# Mutating an antibody Fv against a bacterial DUF2185 domain-containing protein

Target, the DUF2185 domain-containing protein: MLRRVTKLNSERRKDDSWPFRDPPEVAVFISKKILSGEEWIYCVTHDADDGAWQFHPASGFISEDDVSIVSLRTVYQLDPSIESLVDLPLGHMAWRETQRNSWEIQKNET

Starting Fv, numbered sequentially along each chain: VH: DVQLQESGPSLVKPSQTLSLTCSVTGDSITKQIWSWIRKFPGNRLEYMGYVFNKRFSGYNPSLKSRISITRDTSKNQYYLDLNSVTTEDTATYYCANLFVFYWGQGTLVTVSA VL: DIVLTQSPATLSVTPGNSVSLSCRASQSVINLLHWYQQKSHESPRLLIKYASELNSGIPSRFSGSGSGTDFTLSINSVETEDFGMYFCQQDLIFPLTFGGGTKLEIK

Here is the predicted structure of the unmutated complex.
């Protein structure tokens, strides 16, 4: 399904089947624990206010000390299962009990 | 094409606040991460921090008690405020968007009595 | 913070020879390691992104390799315009960090 190799620059990106509406270079917020492999992506939010994507571990929502910033492409490469969330609307979140479970989607009241 | 341009004082006295502006043309600053980086004499580069919006900003822990990075979307500008400067804050300051690898030209700020 | 250690600090080379510059990360940065060139009084110029992707407009004599903690920038047949400072940078773990640099100078 997904390829390990990241497409190079503009010409190769045109041929890449990038699934999200947001560009692959858009910056997103993610837990350092997820980046290290200590935890998996338990919950994804797509914020209504600013369009931010956030990727949270099961241990809780990311805190100031736990947050890092990477491109959306980096998160996709780490966990291709987020492709299921390409249509996650603004102001919604998706969560799952285990990394193998399907996503449960709900609207956030914020 | 996107361009970033730093502006502000070239000389600041110790204990004062260093305030710089980055003017962005060719793209909107909304929904992107905008950063400040500085290069010290001796060629050491330090990432200072970023602003995304009013809720999301982040600072290098080495600076977090002294730094504020803010933005004004109506002017398409973002700002650095560094409080209580010392001569060790003398550096060339760059604004940048490191996710699309855009850098400003840099502005030298000297902190001297 | 992730420390990036560049070696050597200074590399003297005769134009036409090839060189390799090293960047070592204190923990894995996967492939989120980028290489810049910076000449006096200029902004950093992106050479290589994501460890090995040559940036548009950069001569093919530049190449990057490595993953995890050990990364190499190679310049085949150094030209006189290649002299200057070279920095690696990681953007996996906040805060973003830079290596201490390698000065490439004429022998």

All structures and outcomes below were predicted by computation, and none was measured experimentally.

## Trial 1: heavy-chain Q32R, light-chain F94T and L96F

Heavy-chain Gln32 and light-chain Leu96 had no persistent target contact. Light-chain Phe94 lay against target Ser68 and Ile69 and made backbone hydrogen bonds to Lys32 and Ser68.

The combination ranked better and became the incumbent, the design on which to build. Phe96 reached target Ile69, Thr94 kept the backbone bonds, and Arg32 only grazed target Glu25. Light-chain Tyr50 also met target Arg73. Covering Ile69 from position 96 may have helped, but no mutation could be credited individually.

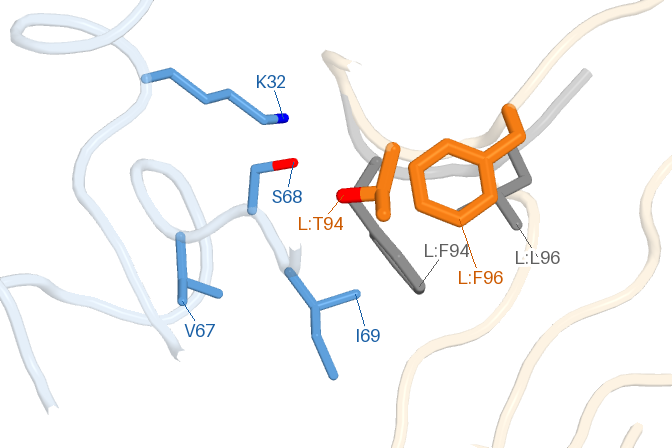
Light-chain F94T and L96F, with old side chains in gray, new ones in orange, and target Lys32, Val67, Ser68 and Ile69 in blue. Dashes in these pictures mark polar contacts in a single prediction; some don't hold up in repeat predictions, and the text doesn't count them.

## Trial 2: light-chain L92G

Leu92 touched target Leu35 and made a backbone hydrogen bond to Ser68. Glycine was predicted to be damaging, so the incumbent stayed. The bond survived, but the Leu35 contact vanished, suggesting that nonpolar bulk mattered here. Salt bridges from the heavy chain also rearranged.

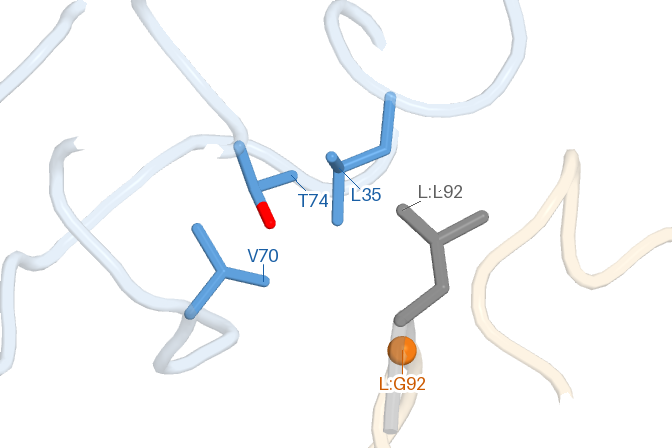
Light-chain L92G with target Leu35, Val70 and Thr74.

## Trial 3: light-chain L92F

The same leucine, beside target Leu35, was changed to phenylalanine. This mutation was predicted to stabilize the complex and was carried forward. The ring spanned target Leu35 and Thr74, and light-chain Thr94 gained a hydrogen bond to target Ser68. Broader packing probably outweighed the loss of the backbone bond from position 92.

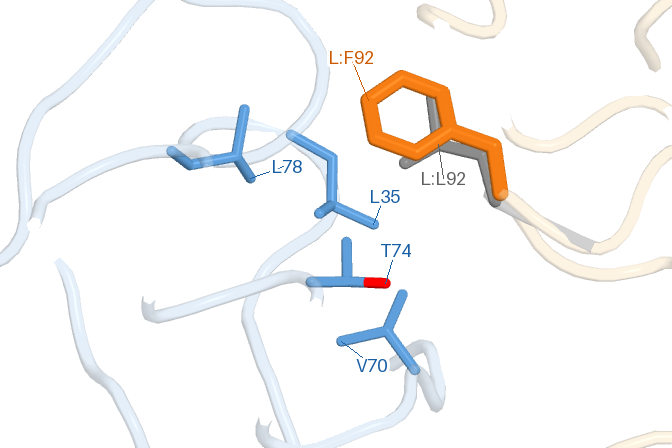
Light-chain L92F with target Leu35, Val70, Thr74 and Leu78.

## Trial 4: light-chain L32D

Leu32 made only glancing contact with target Thr74. Aspartate gave a better predicted binder, which became the incumbent. Asp32 sat against Thr74 and hydrogen-bonded to it, while light-chain Ile30 and Phe92 reached target Gln77 and Leu78, respectively. A carboxylate can accept a bond from threonine's hydroxyl, which may have settled the light chain against this helix.

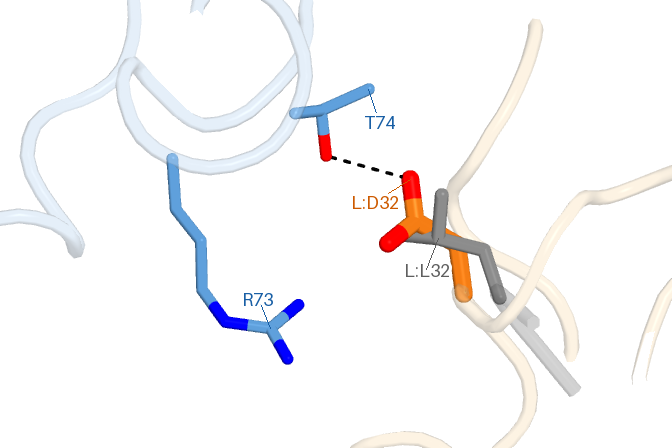
Light-chain L32D with target Arg73 and Thr74.

## Trial 5: light-chain Y50D

Tyr50 rested against target Arg73. The mutation was predicted to be neutral and was not kept. Asp50 formed a salt bridge with that arginine, while light-chain Ile30 lost target Gln77. Charged groups must shed water to pair, so the bridge may have been worth no more than the ring's packing.

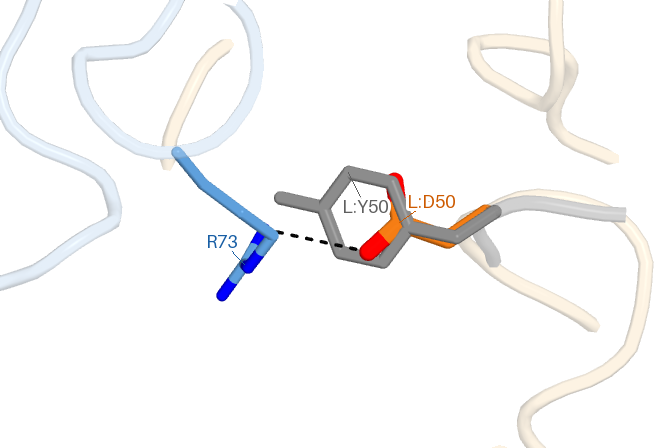
Light-chain Y50D with target Arg73.

## Trial 6: heavy-chain I33V, light-chain I93D and F96I

Heavy-chain Ile33 contacted target Ala27, Phe29 and Ile69. Light-chain Ile93 touched target Lys32 and Leu35, and light-chain Phe96 covered target Ile69.

The variant ranked worse and was dropped. Asp93 stayed on target Leu35, adding a salt bridge to Lys32 and a hydrogen bond to Ser68. However, Val33 retained only target Ala27, and Ile96 had no lasting contact. The hydrophobic losses probably exceeded the polar gains, although the mutations were not separated.

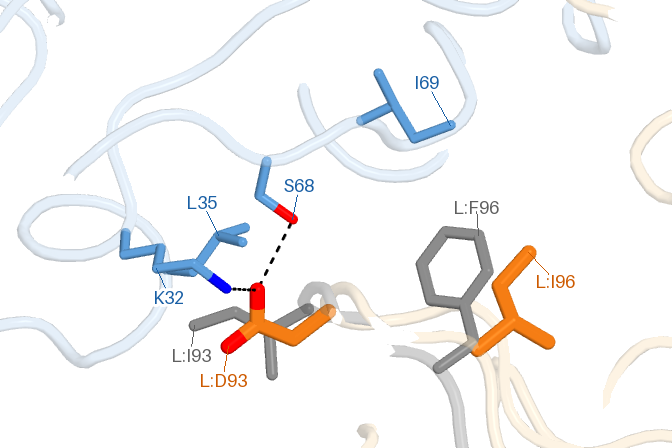
Light-chain I93D and F96I with target Lys32, Leu35, Ser68 and Ile69.

## Trial 7: light-chain E53G

Glu53 formed a salt bridge with target Arg73. Removing its side chain was predicted to be tolerated, without displacing the incumbent. Gly53 no longer engaged the target, so the bridge apparently contributed little.

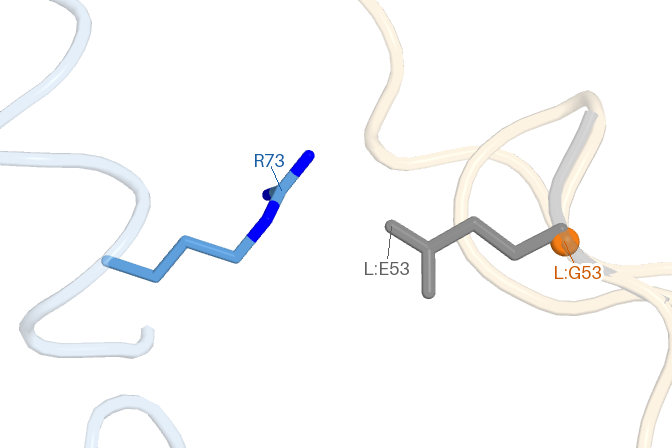
Light-chain E53G with target Arg73.

## Trial 8: heavy-chain N53Y and F56I, light-chain Y50W

In the heavy chain, Asn53 hydrogen-bonded to target Asp50, and Phe56 lay on target Phe29 and Gln54. Light-chain Tyr50 touched target Arg73.

Together the mutations were predicted to be deleterious, and none was retained. Tyr53 touched Asp50 without the hydrogen bond, Ile56 kept only Phe29, and Trp50 stayed on Arg73. Among other rearrangements, heavy-chain Arg55 lost its salt bridge to target Asp47. Poorer pairing with these aspartates was one possible cause.

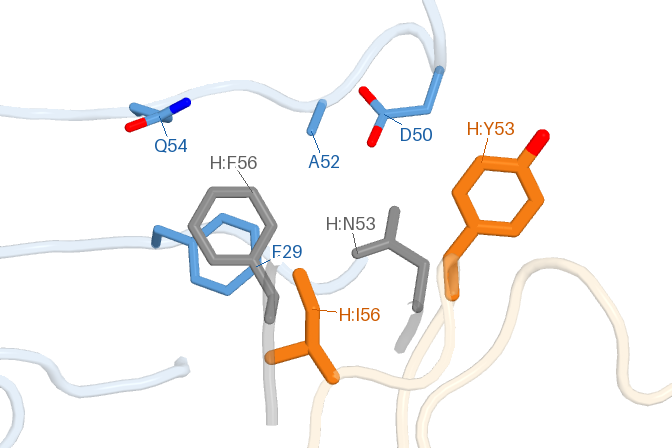
Heavy-chain F56I and N53Y with target Phe29, Asp50, Ala52 and Gln54.

## Trial 9: light-chain N31D

Asn31 hydrogen-bonded to target Gln77. With aspartate the design ranked about the same, and the incumbent stood. Asp31 preserved that bond and added a salt bridge to target Arg73, again suggesting little reward for pairing with this arginine.

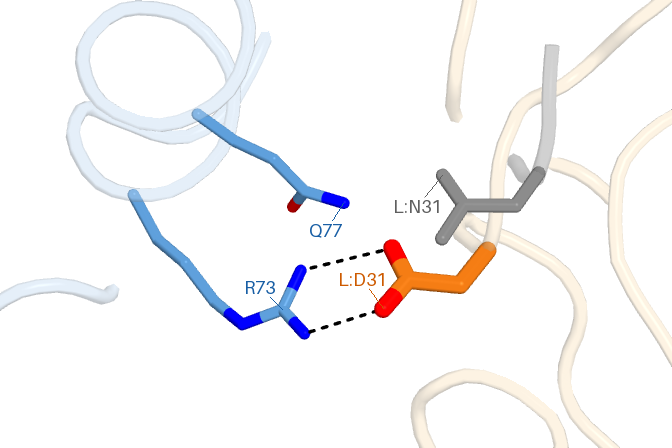
Light-chain N31D with target Arg73 and Gln77.

## Trial 10: heavy-chain F52N

Phe52 lay against target Phe29 and Asp50. Asparagine was predicted to be neutral and was not adopted. Asn52 still touched Phe29. Heavy-chain Arg55 lost its salt bridges, but neighboring Lys54 reached target Phe29 and paired with Asp47 and Asp49, which may have compensated.

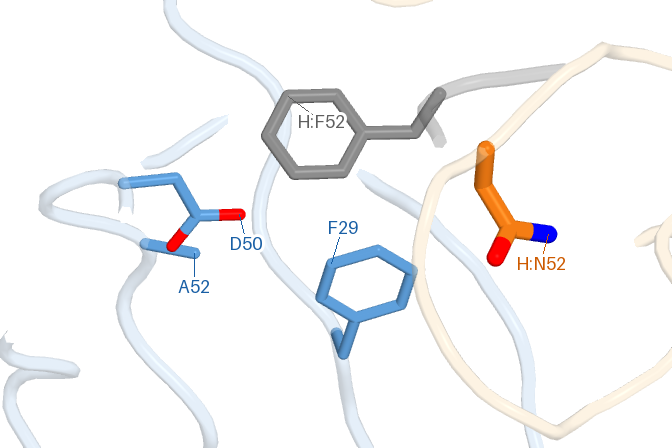
Heavy-chain F52N with target Phe29, Asp50 and Ala52.

## Trial 11: heavy-chain R55Y and V100D, light-chain F92E

Heavy-chain Arg55 formed salt bridges with target Asp47 and Asp50, and heavy-chain Val100 touched target Glu25. Light-chain Phe92 covered target Leu35, Thr74 and Leu78.

The result was a far poorer predicted binder and was discarded. The Fv shifted on the target: Tyr55 merely brushed target Glu64, Asp100 had no stable partner, and Glu92 hydrogen-bonded to target Ser71 and Thr74. Lost bridges, lost packing and repulsion between Asp100 and Glu25 could all have contributed.

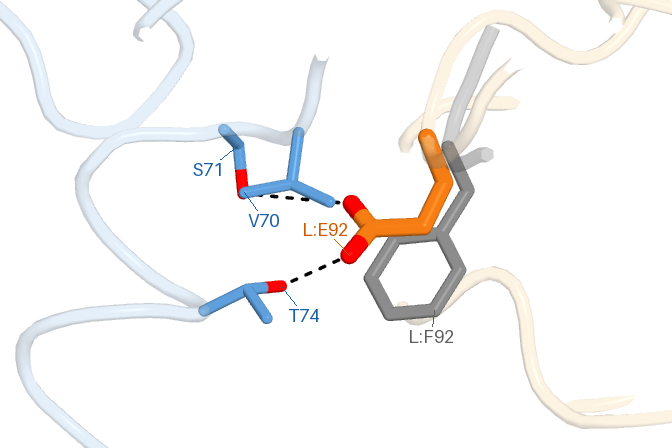
Light-chain F92E with target Val70, Ser71 and Thr74, the old binder superposed on the new pose.

## Trial 12: light-chain F96K

Phe96 covered target Ile69. Lysine was predicted to destabilize the complex severely, leaving the incumbent in place. Lys96 hydrogen-bonded to the backbone of Ile69 instead of packing against the residue. That bond probably could not repay the cost of putting a charge in hydrophobic surroundings.

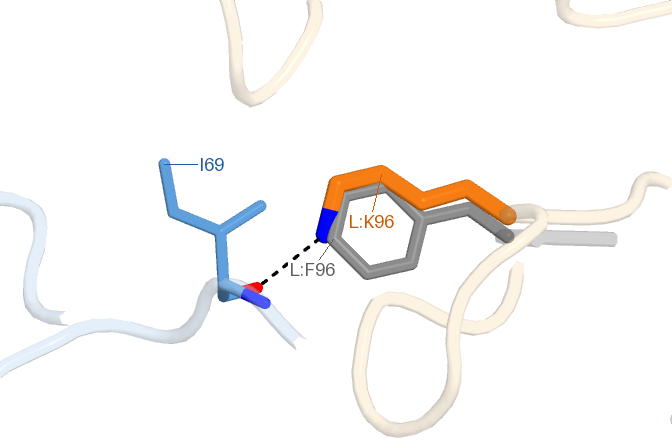
Light-chain F96K with target Ile69.

## Trial 13: heavy-chain Y50P, R55G and F99S

Tyr50 touched target Ile69, Arg55 paired with target Asp47 and Asp50, and Phe99 lay across target Ala27, Ile69, Val70 and Ser71.

This variant ranked far worse and was set aside. In an altered binding pose, Pro50 lost contact, while Gly55 and Ser99 only skimmed target Glu64 and Glu25, respectively. Stripping aromatic rings from around Ile69 was a likely cause, though proline and glycine could also have disturbed the binder's backbone.

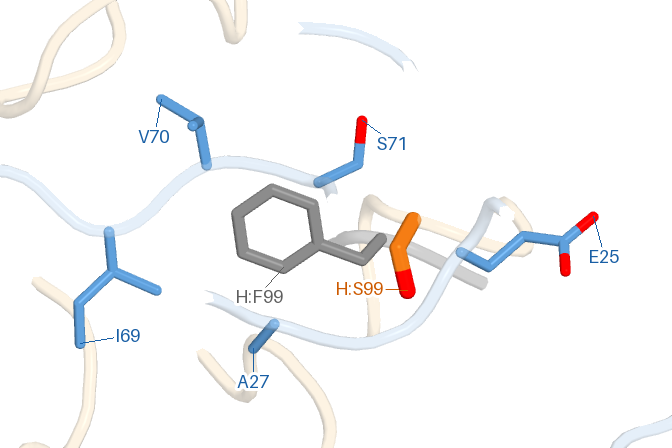
Heavy-chain F99S with target Glu25, Ala27, Ile69, Val70 and Ser71.

## Trial 14: heavy-chain F52L, F56R and F99A

Phe52 and Phe56 shared target Phe29 and touched Asp50 and Gln54, respectively. Phe99 covered target Ala27 and the strand from Ile69 to Ser71.

The set was predicted to be highly damaging and was rejected. The Fv could not be placed reliably, so no new contacts could be read, and this trial alone could not show which lost ring mattered.

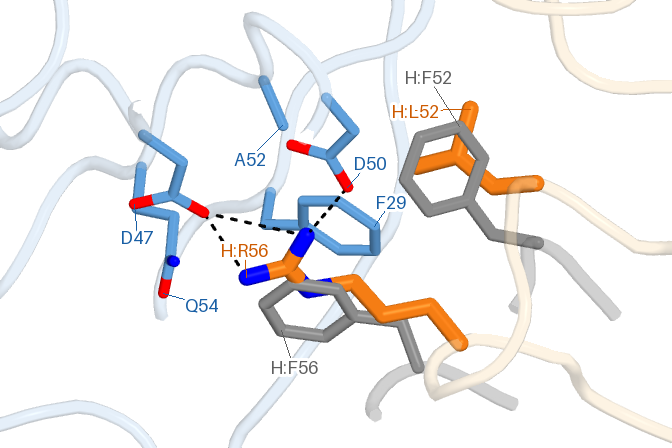
Heavy-chain F56R and F52L with target Phe29, Asp47, Asp50, Ala52 and Gln54.

## Trial 15: light-chain T94Y

Thr94 made backbone hydrogen bonds to target Lys32 and Ser68, plus a side-chain bond to Ser68. Tyrosine made a poorer predicted binder, so threonine stayed. Tyr94 kept the backbone bonds but traded the side-chain bond for packing, and light-chain Ile30 lost target Gln77. A compact hydroxyl-bearing residue seemed to suit Ser68 better than a ring.

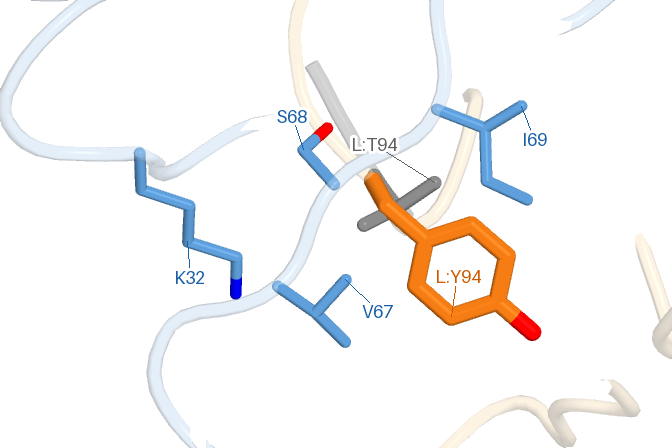
Light-chain T94Y with target Lys32, Val67, Ser68 and Ile69.

## Trial 16: heavy-chain F99A

Phe99, the CDR-H3 residue over target Ala27, Ile69, Val70 and Ser71, was now mutated alone. Alanine was predicted to be strongly deleterious and was not kept. No dependable binding pose emerged. The ring probably anchored the interface, and its removal could by itself have accounted for trial 14.

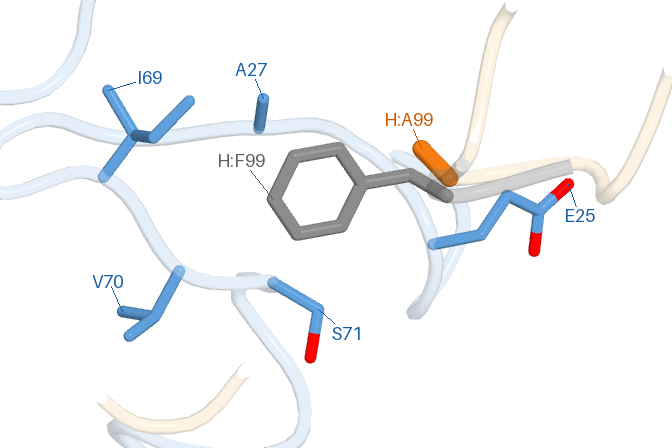
Heavy-chain F99A with target Glu25, Ala27, Ile69, Val70 and Ser71, the variant superposed on the earlier design's pose.

## Trial 17: light-chain F92A

Phe92 contacted target Leu35, Thr74 and Leu78. The alanine variant ranked worse, and the incumbent remained. Ala92 scarcely reached target Leu35 and Val70, and light-chain Ile30 lost target Gln77. Like glycine, alanine appeared too small to cover this largely nonpolar surface.

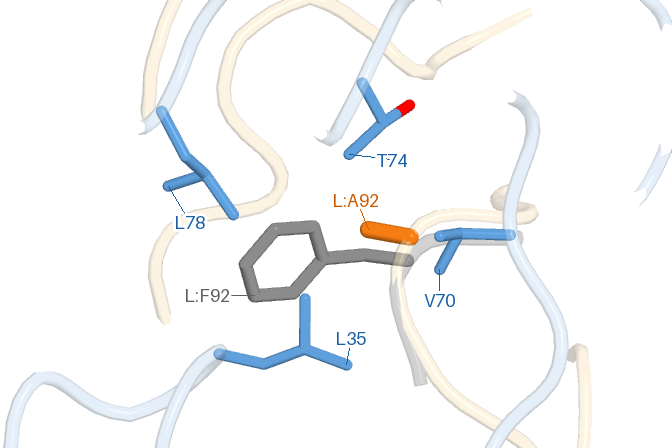
Light-chain F92A with target Leu35, Val70, Thr74 and Leu78.

## Trial 18: light-chain I93V

Ile93 rested on target Lys32 and Leu35. Valine was predicted to be tolerated but was not carried forward. It kept the same contacts, suggesting that isoleucine's extra carbon added little.

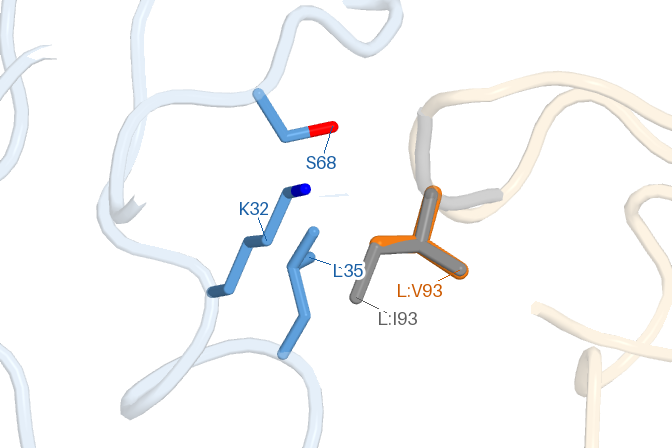
Light-chain I93V with target Lys32, Leu35 and Ser68.

## The final design and what the target wanted

The best design was the incumbent from trial 4, carrying heavy-chain Q32R and light-chain L32D, L92F, F94T and L96F. It ranked far better than the start, and its interface was predicted with confidence.

Final Fv: VH: DVQLQESGPSLVKPSQTLSLTCSVTGDSITKRIWSWIRKFPGNRLEYMGYVFNKRFSGYNPSLKSRISITRDTSKNQYYLDLNSVTTEDTATYYCANLFVFYWGQGTLVTVSA VL: DIVLTQSPATLSVTPGNSVSLSCRASQSVINDLHWYQQKSHESPRLLIKYASELNSGIPSRFSGSGSGTDFTLSINSVETEDFGMYFCQQDFITPFTFGGGTKLEIK

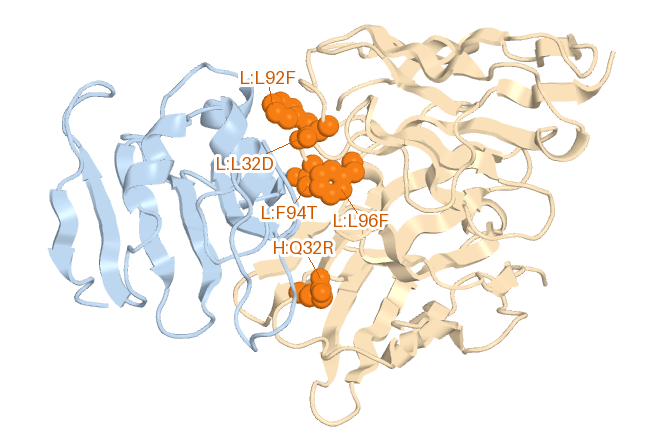
The whole final complex, with the target in pale blue, the binder in pale orange and the side chains that differ from the start as orange spheres.

Above all, the predictions favored hydrophobic cover over the target strands bearing Ala27, Phe29 and Ile69. Aromatic rings at heavy-chain 99 and light-chain 96 had the clearest support. Heavy-chain Ile33, Tyr50 and Phe56 extended that cover, and heavy-chain Asn53 and Arg55 met the adjoining target aspartates, but these were changed only in combinations.

Elsewhere in the light chain, the predictions favored a large nonpolar residue at 92 against target Leu35 and Leu78, a hydrogen-bond acceptor such as aspartate at 32 for target Thr74, and a small hydroxyl side chain at 94 for target Ser68. Light-chain 31, 50, 53 and 93 and heavy-chain 52 each tolerated the single mutation tried there, and extra salt bridges to target Arg73 brought no predicted gain.

The changes to avoid, by these predictions, were shrinking heavy-chain 99 or light-chain 92, putting a bulky ring at light-chain 94, and replacing the packing on target Ile69 with a charge.